The target is prefoldin subunit 5 (PFD5) from Arabidopsis thaliana: MASSSSRGEMEKMGIDQLKALKEQADLEVNLLQDSLNNIRTATVRLDAAAAALNDLSLRPQGKKMLVPLTASLYVPGTLDEADKVLVDIGTGYFIEKTMDDGKDYCQRKINLLKSNFDQLFEVAAKKKSVADEAGMVLQAKVKQLTAATTS

The starting design is an antibody Fv: VH: EVQLVESGGGLVRPGRSLRLSCTVSGFTFGDYAMSWVRQAPGKGLEWISFIRSKAYGGTTEYAASVKGRFTISRDDSKNIAYLQMNSLKTEDTAVYYCARDYTYGIYWEGYFDLWGQGTTVTVSS VL: DIQMTQSPSSLSASVGDRVTITCRTSQGISSALAWYQQKPGKAPKLLIFDASSLESGVPSRFSGSGSGTVFTLTISSLQPEDFAAYYCQQFNSYPLTFGQGTRLEIK

In silico complex, binder last:
């Protein structure tokens, strides 16, 4: 029944008010996009770590292999204990886990990050719509004023 | 000194509202997720709400018992976390703790390495 | 929701005793479990995270073990300051949940 009538409210605003509304909405959209990029980057790193743990679980103890330092960075090493790994979960922090616990950790964090991403994506889309609508109303008002002054 | 200090508790009638504050000092508040945990008299601990750090857009989670009635928020410029409690019920009577979620880099874990001393909320007729 | 069940609900012990408190979960949580100590009128204090990792400043007489659905907190030689309530908490998924608590009292 009740819905936002933000277009109607915007059309009652003066040009200065519309500029302020659009500027604030644009700033908020930019901040939300930064957060979405952070989540995307963290998710990619955890996916890479999970893949590395899966590959390690298929290899015998003592075999030389690339050892992950980050989700996307590896060094040569050997397995010290068949059931223990250090997991890089971003920002250079490592935690000691069994291989199964490490896989579970990565999947748990990926699921939480996906849920967070979905939440933020919806908020960002709504704020972008406000910014776009404010821009359209502002452009129309400026165009009308300009036409009146040139004639 | 690193600490959390809750305030705003008191005696209120059912159906009323109360806002709790958690004032933070001694660490970079904006980097941390924060939770509210409550404890009814003679009972155990109940997690009730969570707000993520700025890096994750400050998004929130709520326990079913308070969802729709309570709102967690943060003001990183003032180093304060808030819990707005609306439509209070007698079963909301508890000591309310704010708690810092363990965080490294931009990640949070879900366990609490720092707790405030709590503020008491009593909801009765 | 993941239900957390502690046993025993209470126990009495003497200084110097070894005690074990068990936490059982309604579904697997890997190692995503923490233990807290709470003294009367005080806030909880973190003891153990990731099932077995000792928090900084916590005495080495405290230890945690377990994975999956069964976890234990062990105090190897009770001290007077250890008489308190103890809670387990899972951080595998939301909502975060706590055990009902275990009161440890002086015999």
């Amino acid at each position: 029944m009740a819905s936002s009538s933000s277009r109607g409210e915007m059309e009652k605003m003066g040009i200065d008010q519309l500029k302020a509304l659009k500027e604030q909405a644009d700033l908020e959209v930019n901040l939300l996009q930064d957060s979405l990029n952070n989540i995307r980057t963290a998710t990619v790193r955890l996916d890479a770590a999970a893949a590395a743990l899966n590959d390690l679980s298929l290899r015998p103890q003592g075999k030389k292999m690339l050892v992950p330092l980050t989700a996307s960075l590896y060094v040569p090493g050997t397995l010290d204990e068949a059931d223990k790994v250090l997991v890089d979960i971003g920002t250079g922090y490592f935690i000691e886990k069994t291989m199964d616990d490490g896989k579970d950790y990565c999947q748990r964090k990926i699921n939480l990050l996906k849920s967070n991403f979905d939440q933020l994506f919806e908020v960002a889309a709504k704020k972008k719509s406000v910014a776009d609508e404010a821009g359209m109303v502002l452009q129309a008002k400026v165009k009308q004023l300009t036409a009146a002054t040139t004639s | 000194e690193v600490q959390l200090v809750e305030s705003g508790g008191g005696l209120v009638r059912p159906g009323r509202s109360l806002r709790l504050s958690c004032t933070v000092s001694g660490f970079t508040f904006g980097d941390y997720a924060m939770s509210w945990v409550r404890q009814a008299p003679g009972k155990g601990l109940e997690w009730i709400s969570f707000i993520r750090s700025k890096a994750y857009g400050g998004t929130t989670e709520y326990a079913a018992s308070v969802k729709g009635r309570f709102t967690i928020s943060r003001d990183d410029s003032k180093n304060i976390a808030y819990l707005q409690m609306n439509s209070l019920k007698t079963e909301d009577t508890a000591v309310y703790y704010c708690a810092r979620d363990y965080t490294y880099g931009i990640y949070w874990e879900g366990y609490f390495d720092l707790w405030g001393q709590g503020t008491t909320v009593t909801v009765s007729s | 929701d993941i239900q957390m069940t502690q046993s025993p609900s209470s126990l009495s012990a003497s200084v110097g005793d070894r005690v074990t408190i068990t936490c059982r979960t309604s579904q697997g949580i890997s190692s995503a479990l923490a233990w807290y100590q709470q003294k009367p009128g005080k806030a909880p204090k973190l003891l153990i995270f990731d099932a077995s990792s000792l928090e900084s400043g916590v005495p080495s007489r405290f230890s945690g073990s377990g994975s999956g659905t069964v976890f234990t907190l062990t105090i190897s030689s009770l001290q007077p300051e250890d008489f308190a309530a103890y809670y387990c908490q899972q951080f595998n998924s939301y909502p975060l949940t706590f055990g009902q608590g275990t009161r440890l009292e002086i015999k």

The site spans two helical stretches of PFD5, around Ser35 to Ala42 and Asp104 to Leu120, and the loop and strand from Ile89 to Lys97. At the start, CDR-H2 lies against the helices, CDR-H3 reaches toward Ile89, and VL sits by the basic Lys97 and Arg108. Numbering is sequential along each chain; binder residues are marked VH or VL, and unmarked residues are the target's. All structures and effects on binding are a prediction model's estimates, presumably reasonable but never measured.

In round 1, VL D50E + N92L appears to have no effect on predicted binding. The longer VL Glu50 keeps the salt bridge to Lys97, adds one to Arg108, and rests against Ile95 and Tyr105. VL Leu92 lies on Arg108 as the asparagine did. VH gains some contacts and loses others, and the starting design stays.

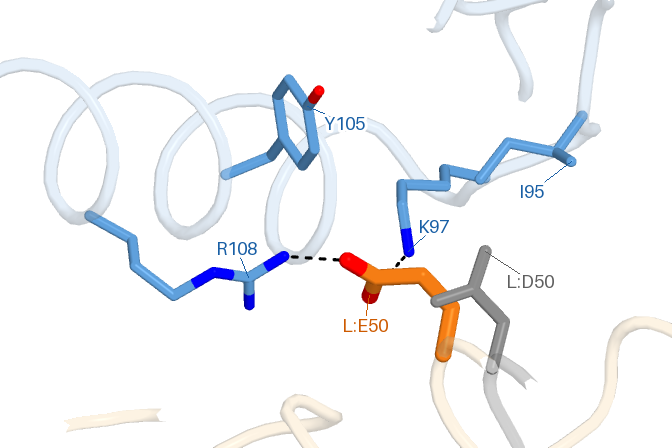
VL D50E, with the old side chain in gray, the new one in orange, and target residues Ile95, Lys97, Tyr105 and Arg108 in blue. Here and below, any dashes link polar atoms that lie close in one sampled model; some don't hold up in repeat predictions, and the text doesn't count them.

In round 2, the complex with the VH Y102E + T103D + Y107F variant is predicted to be slightly less tight than the starting one. Lacking a hydroxyl, VH Phe107 loses the hydrogen bond to the Ile89 backbone and settles among Ala42, Leu46, Lys109 and Leu113. VH positions 102 and 103 make no steady contact before or after. The lost bond may be the cost, but the swaps cannot be separated, and none is kept.

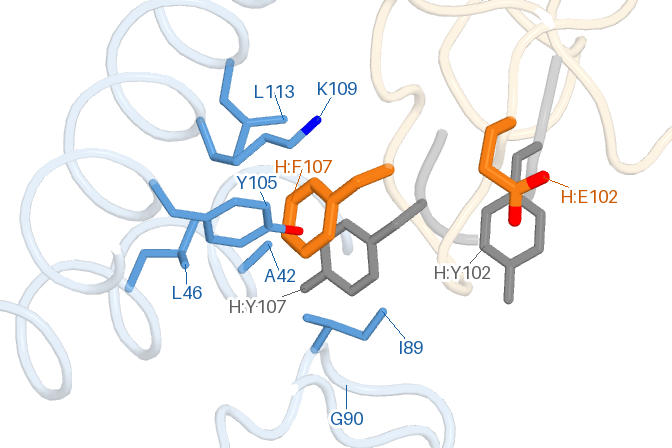
VH Y107F and VH Y102E, with target residues including Ala42, Leu46, Ile89, Lys109 and Leu113.

In round 3, the VH A33Y + Y102E + T103D variant shows essentially unchanged predicted binding. None of these positions engages the target with either side chain. The pose shifts, bringing VH Ile106 onto Ala42 and Leu113 while VH Thr59 loses its hydrogen bond to Asn116. The starting design remains the best so far.

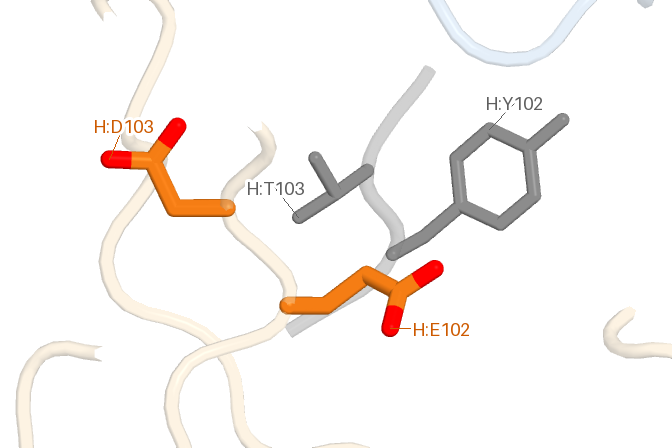
VH Y102E and VH T103D, with no target residue near enough to be drawn.

In round 4, VH T59I + T103D appears to improve predicted binding. VH Thr59 hydrogen-bonds to Asn116 and touches Gln119 and Leu120, whereas isoleucine lies on Gln119 and Val123, a plausible fit for a larger nonpolar side chain. VH Asp103 only grazes Ile89, Thr91 and Lys109, where threonine had no steady contact. The pose also shifts, so neither swap can take sole credit. Both are carried forward.

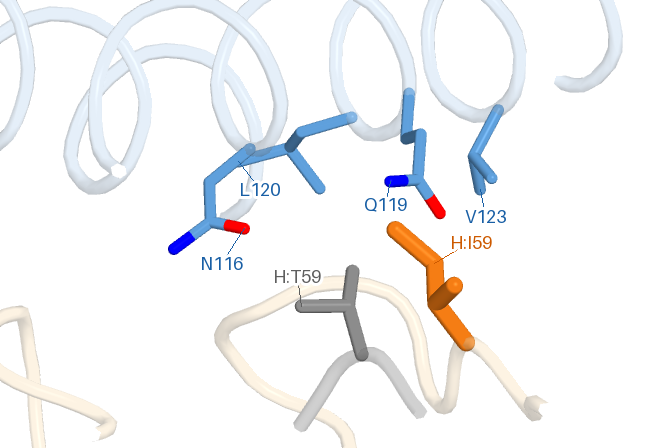
VH T59I, with target residues Asn116, Gln119, Leu120 and Val123.

In round 5, the VH I59T + E61R + Y102E variant is predicted to bind less tightly than the best design so far. The restored VH Thr59 leaves Gln119 and hardly reaches Val123, and VH Glu102 gives up the tyrosine's contact with Thr91. Framework position VH 61 merely brushes Gln119 with either charge. Lost packing may explain the drop, along with a broken salt bridge between VL Asp50 and Lys97. The swaps are dropped.

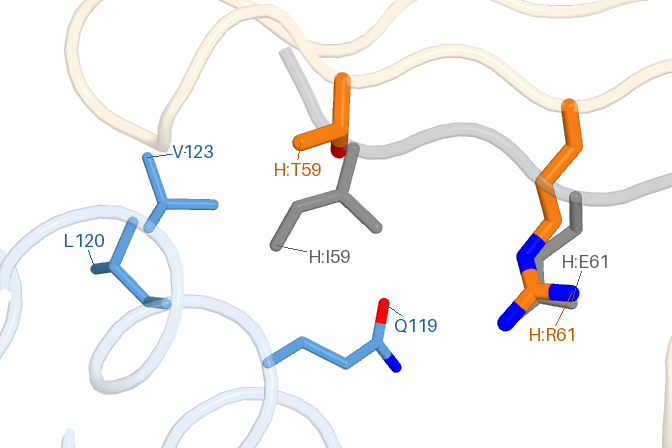
VH I59T and VH E61R, with target residues Gln119, Leu120 and Val123.

In round 6, the VH A33T + VL D50E variant shows slightly better predicted binding. VL Glu50 trades the aspartate's salt bridge with Lys97 for one with Arg108 and packs against Ile95 and Tyr105. VH position 33 stays off the target. Glutamate's extra reach may help, although it brought no gain alongside VL N92L in round 1. Both swaps join the best design so far.

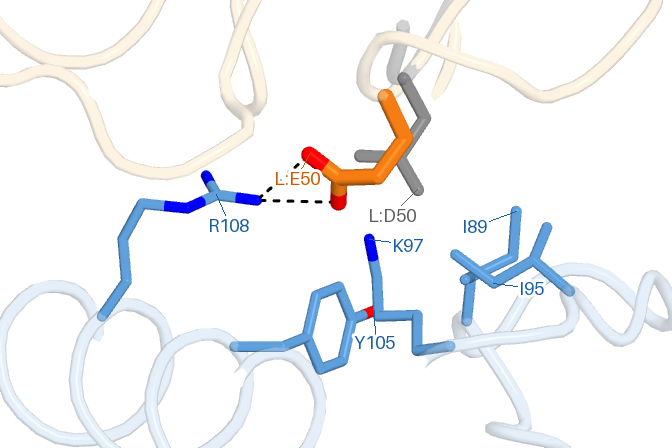
VL D50E, with target residues Ile89, Ile95, Lys97, Tyr105 and Arg108.

In round 7, VH T33A + VH Y102E + VL E50D appears to impair predicted binding slightly. This undoes the previous round and replaces VH Tyr102, now lying on Tyr93, with a glutamate that just skims Thr91. VL Asp50 bridges both Lys97 and Arg108 but loses Ile95, so an added salt bridge does not guarantee a gain. VH position 33 still makes no contact, and nothing is kept.

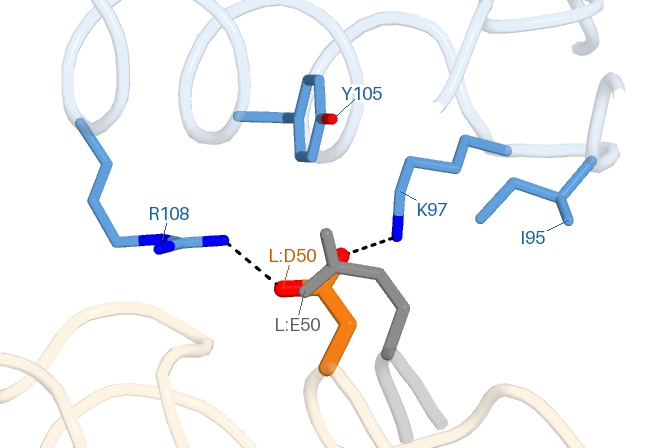
VL E50D, with target residues Ile95, Lys97, Tyr105 and Arg108.

In round 8, the complex with the VH D103G variant is predicted to be less tight than that of the best design so far. VH Asp103 only brushes Thr91 and Lys109, and glycine keeps just the touch on Thr91, so direct contacts explain little. Glycine may loosen CDR-H3 or remove a useful charge near Lys109, which also loses its contact with VH Tyr107. The aspartate stays.

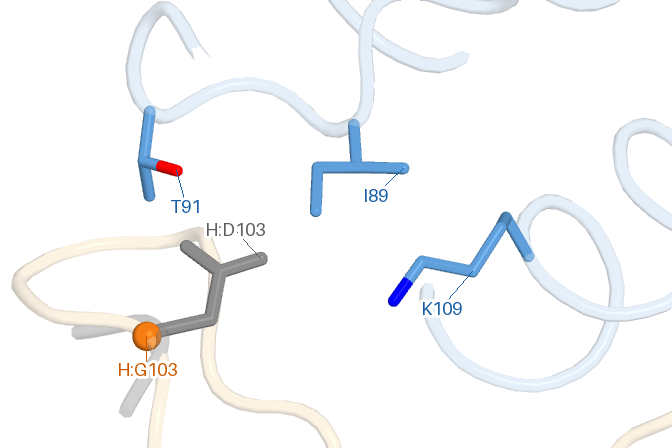
VH D103G, with target residues Ile89, Thr91 and Lys109.

In round 9, the VH Y104E + VL S53I + VL L96Y variant shows about the same predicted binding. Where VL Ser53 scarcely reaches Ile95, isoleucine covers the hydrophobic patch of Ile89, Tyr93 and Ile95. VL Glu50 loses Ile95, however, which may offset the gain. In this pose, VH 104 and VL 96 have no steady contact before or after. The swaps are not kept.

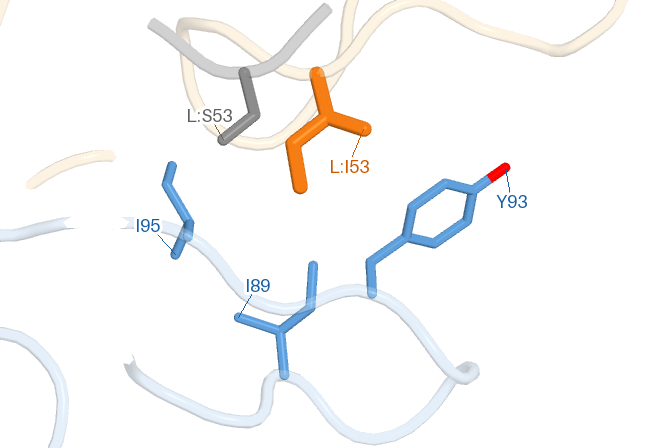
VL S53I, with target residues Ile89, Tyr93 and Ile95.

In round 10, VH Y104E + VL S53I appears to have no effect on predicted binding. VL Ile53 covers the same patch, VL Glu50 again loses Ile95, and VH Glu104 stays off the target. This suggests that VL L96Y was not masking a benefit in round 9. The round 6 design stands.

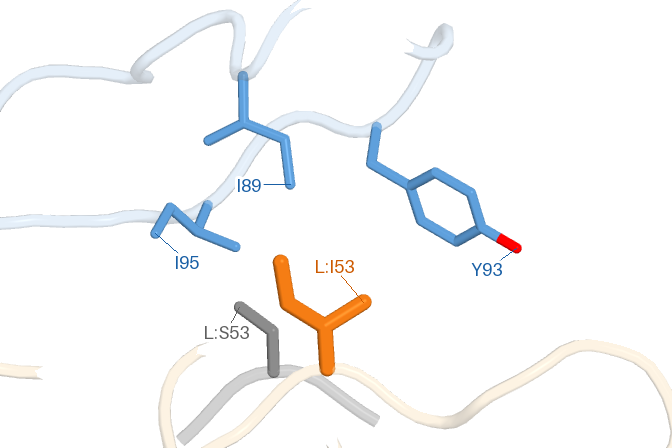
VL S53I beside the target's Ile89, Tyr93 and Ile95.

In round 11, the VH Y104E + VL G28R variant is predicted to bind about as tightly as the best design so far. Unlike the tyrosine it replaces, VH Glu104 now lies against Ile89, Thr91 and Tyr93 and hydrogen-bonds to Thr91. VL Arg28 just reaches Asp104, where glycine made no contact. The contacts do not explain why no gain follows, and neither swap is kept.

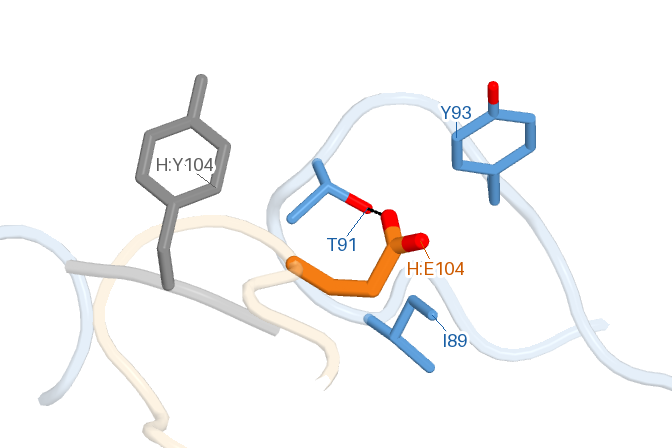
VH Y104E, with the old binder laid onto the new pose beside target residues Ile89, Thr91 and Tyr93.

In round 12, the VH R52N variant shows better predicted binding. VH Arg52 hydrogen-bonds to Asn116, while asparagine makes no steady contact, so the contacts do not account for the gain. A smaller, neutral residue may ease crowding near Asn116 or avoid the cost of partly burying a charge. The swap stands alone, so it earns the credit, and it is carried forward.

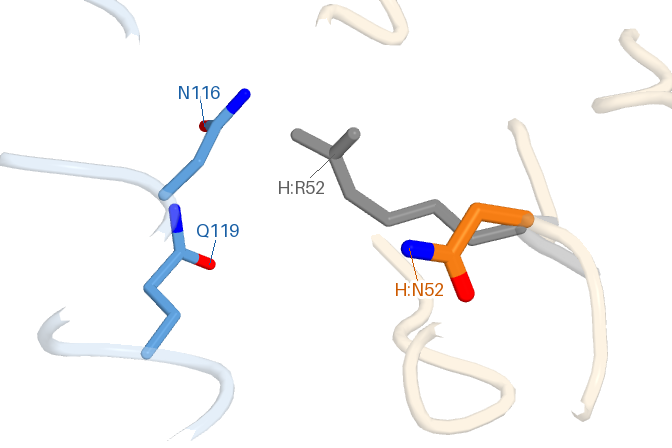
VH R52N, with target residues Asn116 and Gln119.

In round 13, VH Y107T appears to leave predicted binding unchanged. Threonine keeps the tyrosine's packing against Leu112 and Leu113 but loses Lys109 and the backbone hydrogen bond to Asn116. VH Trp108 also loses its bond to Asn116. The ring seems dispensable in this pose, perhaps because the leucines stay covered. VH Tyr107 is retained.

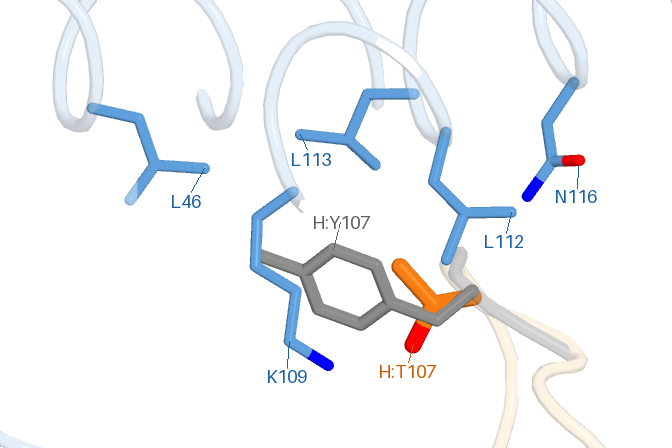
VH Y107T, with target residues Leu46, Lys109, Leu112, Leu113 and Asn116.

In round 14, the complex with the VH I106Q variant is predicted to be about as tight as that of the best design so far. Glutamine loses Asn38 but keeps Ile39, Leu113 and the backbone hydrogen bond to Asn116. Its methylene groups probably stand in for part of the isoleucine. The swap is not kept.

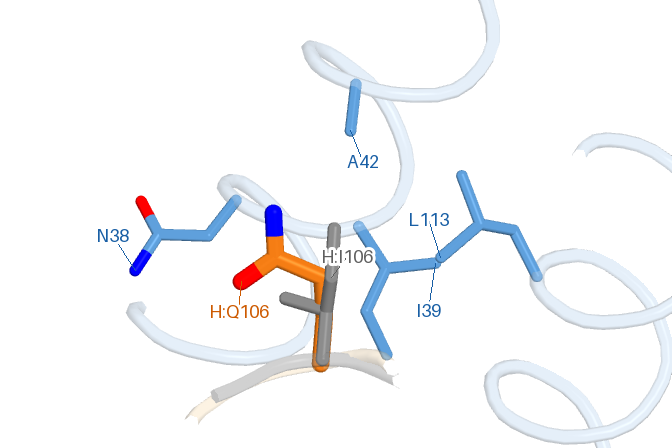
VH I106Q, with target residues Asn38, Ile39, Ala42 and Leu113.

The best design overall comes from round 12 and carries VH A33T + R52N + T59I + T103D with VL D50E. It is predicted to bind far better than the start, with moderate confidence in the modelled interface.

Its sequence is: VH: EVQLVESGGGLVRPGRSLRLSCTVSGFTFGDYTMSWVRQAPGKGLEWISFINSKAYGGITEYAASVKGRFTISRDDSKNIAYLQMNSLKTEDTAVYYCARDYDYGIYWEGYFDLWGQGTTVTVSS VL: DIQMTQSPSSLSASVGDRVTITCRTSQGISSALAWYQQKPGKAPKLLIFEASSLESGVPSRFSGSGSGTVFTLTISSLQPEDFAAYYCQQFNSYPLTFGQGTRLEIK

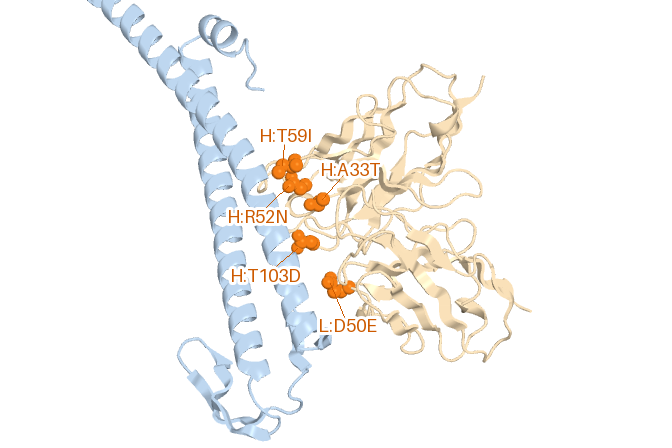
The whole final complex, with the target in pale blue, the binder in pale orange, and side chains that differ from the start as orange spheres.

The predictions favor a binder that covers PFD5's helices with nonpolar surface and meets its basic residues with acids. VH Tyr56 lies on Ser35, Ile39 and Leu120, and VH Ile59 on Gln119 and Val123. VH 106 and 107 cover Ile39, Leu112 and Leu113, tolerate glutamine and threonine respectively, and join VH Trp108 in hydrogen-bonding to Asn116. VH Glu109 pairs with Arg108 and Lys109, and VL Glu50 with Arg108. The clearest preferences, each from a single swap, are asparagine over arginine at VH 52 and aspartate over glycine at VH 103. Support for VH Ile59, VH Thr33 and VL Glu50 comes only from combinations, and VH Tyr56, VH Trp108 and VH Glu109 are never varied.

Besides VH Arg52 and VH Gly103, the predictions lean against glutamate in place of VH Tyr102, which contacts Thr91 in the final design: no variant carrying it improves, though it is never tried alone. Extra packing around Ile89 and Tyr93, whether from VL 53 or VH 104, brings no predicted gain in the combinations tried.